# Reshaping a helical minibinder for an archaeal aspartyl protease

A phenylalanine lies on a strand of the target, an archaeal aspartyl protease, in a surface site where isoleucines mingle with charged side chains. The binder facing it is a helical miniprotein of 63 residues.

Target sequence: MSRGIKLMGLTYVKIVVENPIKLLKEEVELLVDTGATLPWIPKKILEKIDLEPIGRKKFKTISGESIERDISFARVRYREAEAIVEVVMGEEGDSAVLGIVALESMGYRVNPVTGELEYIGLLAL

Starting binder sequence: QEEEFEEEFEEYAKLMQRAALYNSEFREILYRFIEAYEQGDEEEMLRVIYEFIQLEEELKENQ

A model of the two together, with the target as the first chain:
């Protein structure tokens, strides 16, 4: 029964997103969403740190619609952790989310009871 | 100015990022370059650029 509460609380975290080469950074609040692979960060925020699109990728929405979005690489930081990850440059109307790749790359998981981020370290391959 | 040298290295970083999006063999090259750039290690940055160019050549020969 307790596991049936998949929405044990929405968890928002403040992440520092940085241009991987330039010394430009911004703080952004993201919804923790382990159902998303990549982080989705508003393009307006990424433009403030002079992050340029490097490529595009296709995604399917829950309705089955195919959409395309710009992709880049960014450094993300949370507390003492950091990682360089692919980011989706989110357009107006997109959710701003921290996906599983960034979480795991920084060594975090979501506590299923509290909904909070727990540092567990990087897992061995 | 310092900005001119940084602009050249930034262009290589963009090329490496583009390559790394579509071929995982370039991800290690990208990470090494970013780390060297952050440390100001120009010798390592140049070494990584040479390795990047070499890997690109090898992959083109293999189609």

Every structure and binding outcome here comes from computation, not measurement.

That phenylalanine is target F73, and binder Q17, A20, R27 and L30 initially gather around it. Each trial alters the incumbent, the best design so far, and substitutions always refer to the binder.

## Trial 1: A20S

Q: Up, down or flat: how does A20S affect predicted binding?

A: Flat, so the starting design stays. Binder A20, on helix 1, rests against target F73, whereas the more polar serine finds no lasting partner. The binder also adopts a different pose, which makes the worth of that contact hard to judge.

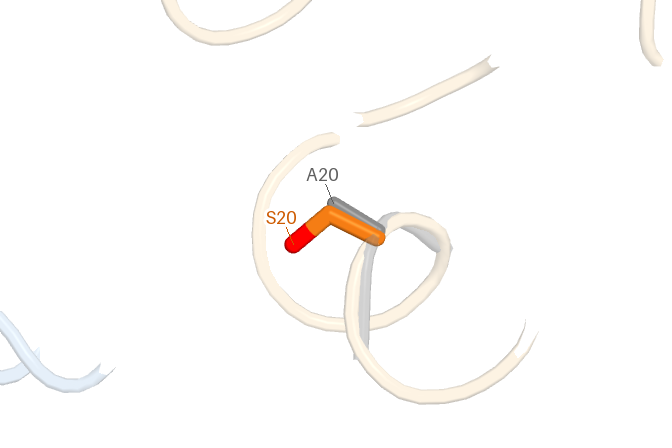
A20S, with the old binder laid onto the new pose, the old side chain gray and the new orange; target residues, blue in other close-ups, are too distant to be drawn. These views use one predicted model apiece and draw its polar contacts as dashes; the text follows the consensus of the predictions, so the two can differ.

## Trial 2: Q17M

Q: Is the Q17M variant predicted to bind less well than the incumbent?

A: No, it is predicted to bind better, and it becomes the incumbent. Both side chains reach from helix 1 to target I54 and F73. Methionine probably suits these nonpolar partners because it offers similar reach without burying a polar amide.

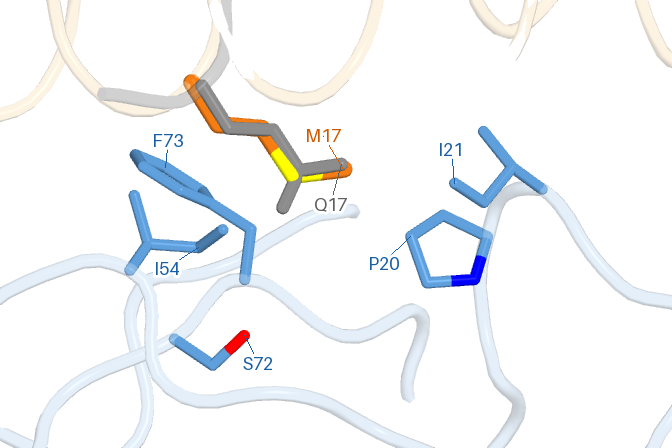
Q17M with target P20, I21, I54, S72 and F73.

## Trial 3: E38P

Q: Does E38P help or hurt predicted binding?

A: Neither, and it is set aside. Binder E38, on helix 2, forms a salt bridge with target R75. Proline touches target L23 instead, while binder E35 takes up the pairing with that arginine, which may offset the loss.

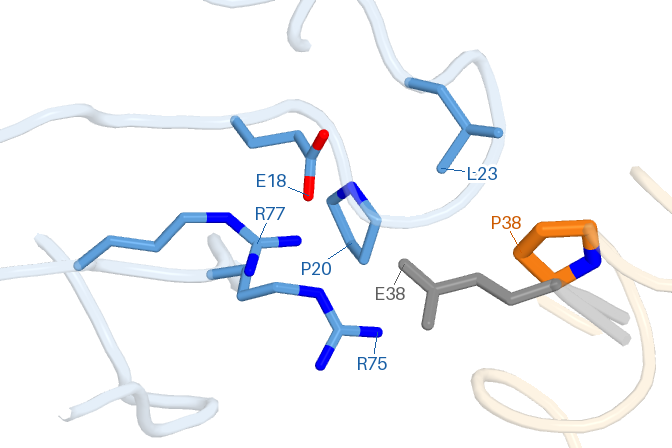
E38P with target E18, P20, L23, R75 and R77.

## Trial 4: R18K, A20L, L21K and Y31R

Q: Judge the variant with R18K, A20L, L21K and Y31R: does predicted binding drop?

A: Yes, steeply, so the incumbent stands. Beforehand, binder R18 meets target I54, binder A20 lies near target F73, and binder Y31 meets target I84. Binder L21 nestles among target I54, I71, F73 and E86.

The variant cannot be placed reliably on the target. New charges against nonpolar surface and crowding at binder position 20 are plausible causes, but no substitution can be singled out.

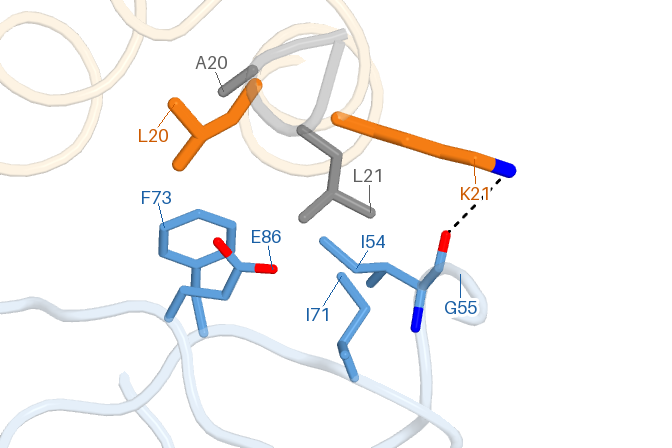
L21K and A20L with target I54, G55, I71, F73 and E86.

## Trial 5: Y37A

Q: Does Y37A strengthen or weaken the modelled complex?

A: It does neither, and tyrosine stays. Binder Y37, on helix 2, leans on target I21, while alanine keeps no regular contact. The contacts do not explain why losing the ring costs so little.

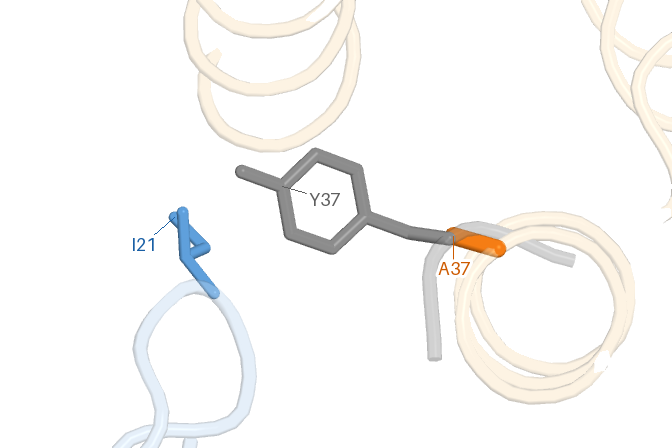
Y37A with target I21.

## Trial 6: E38K

Q: Does E38K send predicted binding up or down, or leave it flat?

A: Up, and it is carried forward. The charge reversal trades a salt bridge with target R75 for one with target E82. The lysine also sits near the positive charges of target R75 and R77, so the new pairing apparently outweighs any repulsion.

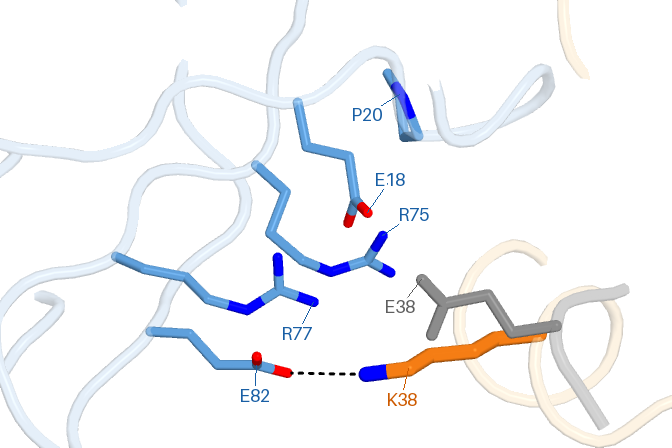
E38K with target E18, P20, R75, R77 and E82.

## Trial 7: R18W

Q: Is the R18W variant expected to bind less well than the incumbent?

A: Yes, predicted binding weakens, so arginine stays. Binder R18, on helix 1, only grazes target I54, while tryptophan settles against it. That fuller contact does not explain the loss, though a flexible, charged side chain may suit this spot better than a bulky ring.

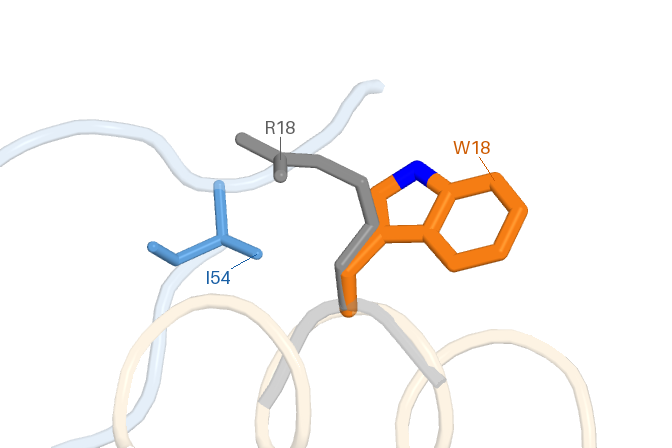
R18W with target I54.

## Trial 8: K14A

Q: Does K14A help or hurt computed binding?

A: It hurts, and is discarded. Binder K14 extends from helix 1 to form a salt bridge with E52 in a target loop. Alanine has neither the charge nor the reach to replace it, which suggests that this pairing contributes.

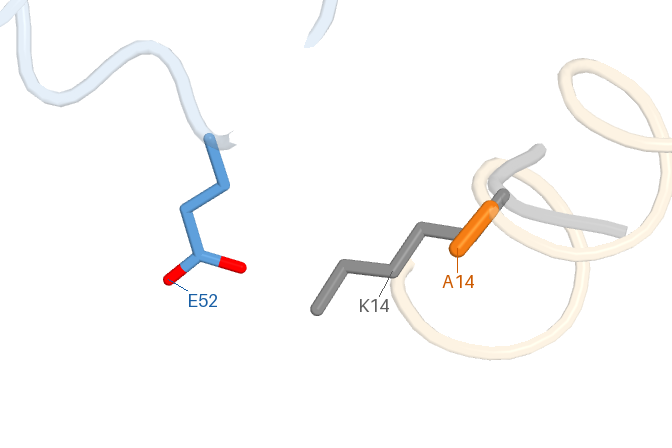
K14A with target E52.

## Trial 9: I34L

Q: Judge the I34L variant: does predicted binding drop?

A: No, it climbs, giving a new incumbent. Both isomers sit on helix 2 against target P20 and I84. With leucine, the binder backbone here also hydrogen-bonds to target R75, while binder R27 loses its contact with target F73. Moving the side chain's branch outward may let the helix seat more comfortably.

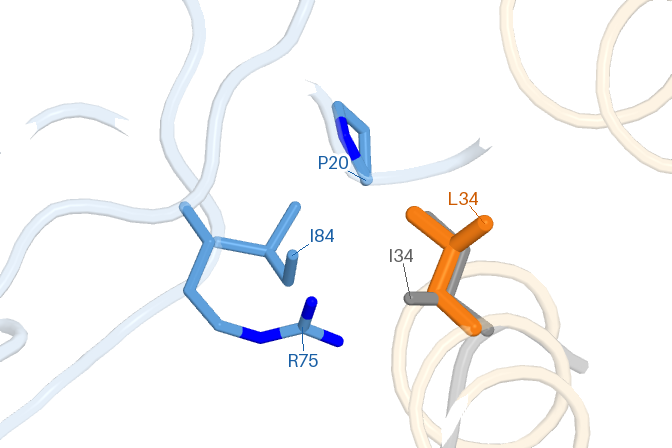
I34L with target P20, R75 and I84.

## Trial 10: F5L, E10R, Y37F and E42N

Q: Do F5L, E10R, Y37F and E42N together strengthen or weaken the modelled complex?

A: They strengthen it in the prediction, and all four are kept. Binder positions 10 and 37 still touch target I21, and the new arginine adds a hydrogen bond to that residue's backbone. Binder positions 5 and 42 have no lasting target contact before or after.

Elsewhere, binder A13 and M17 lose touch with target I21. Binder K38 settles against target R75 and gives up a salt bridge to target E18, acquired in trial 9. The new hydrogen bond is a tempting explanation, but its share is not isolated.

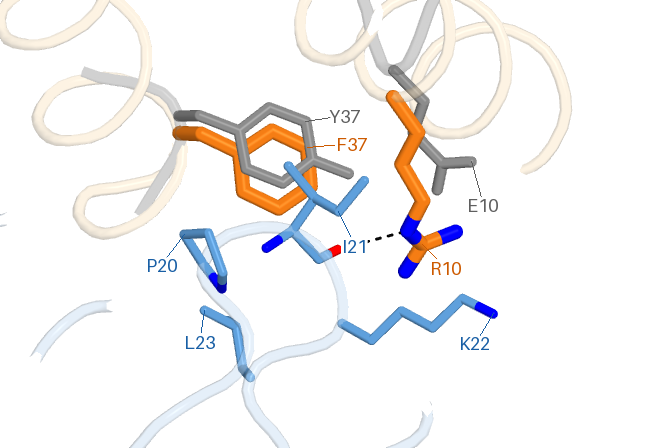
E10R and Y37F with target P20, I21, K22 and L23.

## Trial 11: F37A

Q: Up, down or flat: how does F37A affect predicted binding?

A: Down, so phenylalanine stays. Alanine loses the ring's contact with target I21. Binder R10 also loses its hydrogen bond to that residue and binder K14 stops touching it, although binder A13 and M17 regain contact.

Alanine here is neutral in trial 5, so the ring's value seems to depend on its surroundings. It may now support the arrangement that lets binder R10 reach the target backbone.

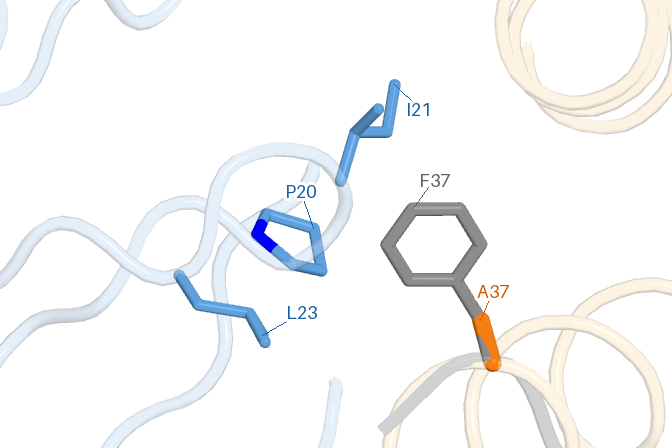
F37A with target P20, I21 and L23.

## Trial 12: R18L, L30E, F37L and K38Q

Q: Is the variant with R18L, L30E, F37L and K38Q predicted to bind less well than the incumbent?

A: Yes, far less well in the prediction, and it is dropped. In the incumbent, binder R18, L30 and F37 touch target I54, F73 and I21 respectively, and binder K38 pairs with target E82. No trustworthy pose emerges for the variant. A carboxylate facing target F73 and the loss of the lysine's charge could both contribute.

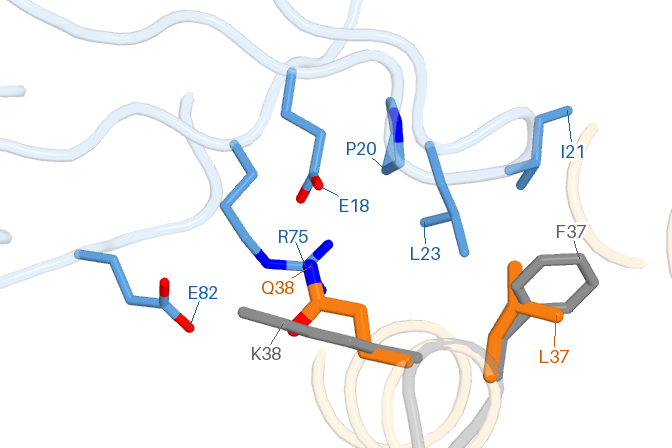
K38Q and F37L, with the variant laid onto the earlier design's pose, beside target E18, P20, I21, L23, R75 and E82.

## Trial 13: R10Y, K14N, R27F and F37Q

Q: Does combining R10Y, K14N, R27F and F37Q help or hurt predicted binding?

A: It hurts badly, and the incumbent remains. The salt bridges from binder K14 to target E52 and from binder R27 to target E86 disappear, as does the backbone hydrogen bond from binder L34 to target R75.

New contacts do form. Binder Y10 hydrogen-bonds to target E52 instead of target I21, binder F27 lies against target F73 and I84, and binder Q37 replaces ring packing with a hydrogen bond to the backbone of target I21. These apparently cannot repay the losses, though the blame cannot be divided.

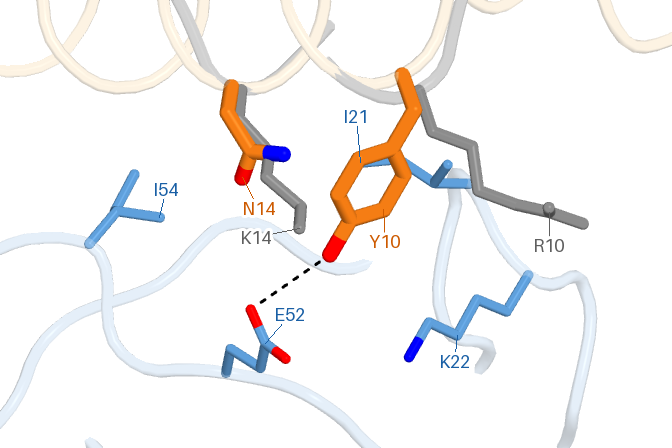
R10Y and K14N with target I21, K22, E52 and I54.

## Trial 14: R27I, L30A, L34K and F37M

Q: Judge the variant with R27I, L30A, L34K and F37M: does computed binding drop?

A: Yes, sharply, and nothing is kept. The original residues line helix 2, covering target F73, P20, I84 and I21 and pairing with target E86. The variant's placement is too uncertain to read contacts from. Removing a salt bridge, shrinking a leucine and aiming a lysine at nonpolar surface may together spoil this face.

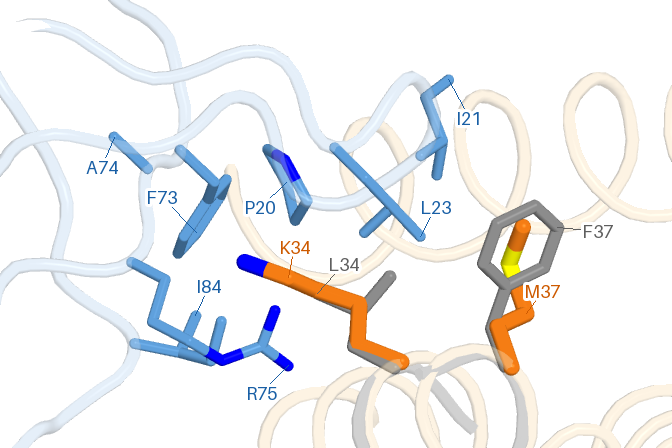
L34K and F37M, with the variant laid onto the earlier design's pose, beside target P20, I21, L23, F73, A74, R75 and I84.

## Trial 15: Y31F

Q: Does Y31F strengthen or weaken the modelled complex?

A: It does neither, so tyrosine stays. Either ring reaches from helix 2 to target I84, suggesting that the hydroxyl matters little. Binder K38 regains its salt bridge with target E18, without evident benefit.

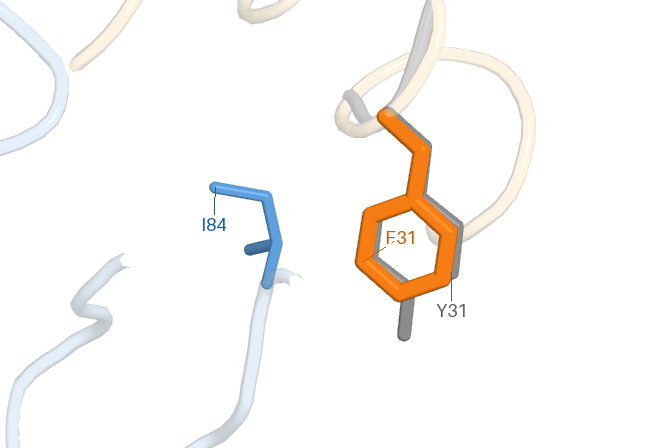
Y31F with target I84.

## Trial 16: E35N

Q: With E35N, is predicted binding up, down or flat?

A: Flat, and the incumbent holds. Binder E35, on helix 2, sits near the like-charged target E82. Asparagine removes that charge and hydrogen-bonds to target R75, while binder K38 pairs with target E18. These changes look favorable, so the contacts leave the outcome unexplained.

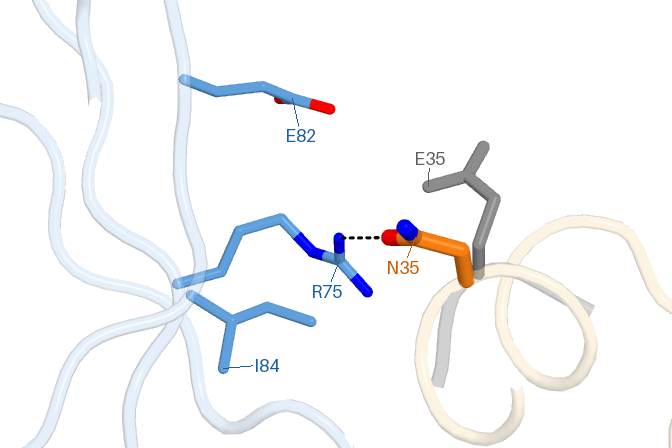
E35N with target R75, E82 and I84.

## The resulting design: F5L, E10R, Q17M, I34L, Y37F, E38K and E42N

The best design overall comes from trial 10. It is predicted to bind far better than the start, and its interface is modelled with confidence.

Final binder sequence: QEEELEEEFREYAKLMMRAALYNSEFREILYRFLEAFKQGDNEEMLRVIYEFIQLEEELKENQ

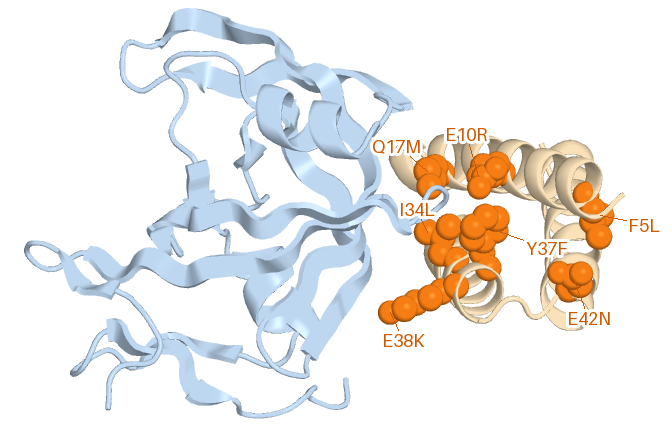
The whole final complex, with the target pale blue, the binder pale orange and side chains that differ from the start as orange spheres.

## What this target wants

The predictions favor a nonpolar face over target F73, I54, I84 and P20, supplied by binder M17, L21, L30 and L34 and by either tyrosine or phenylalanine at binder position 31. Around target I21, they favor a ring at binder position 37 in the final setting, where binder R10 reaches the loop's backbone.

Around this face, the favored design pairs positive side chains with glutamates: binder K14 with target E52, binder K38 with target E82, and binder R27 with target E86. Only the first two are tested by single substitutions.

The predictions argue against tryptophan at binder position 18 and against alanine at 14 or, in the final setting, 37. They also discourage charges at binder positions 21, 30, 31 and 34, though that evidence comes only from combined substitutions.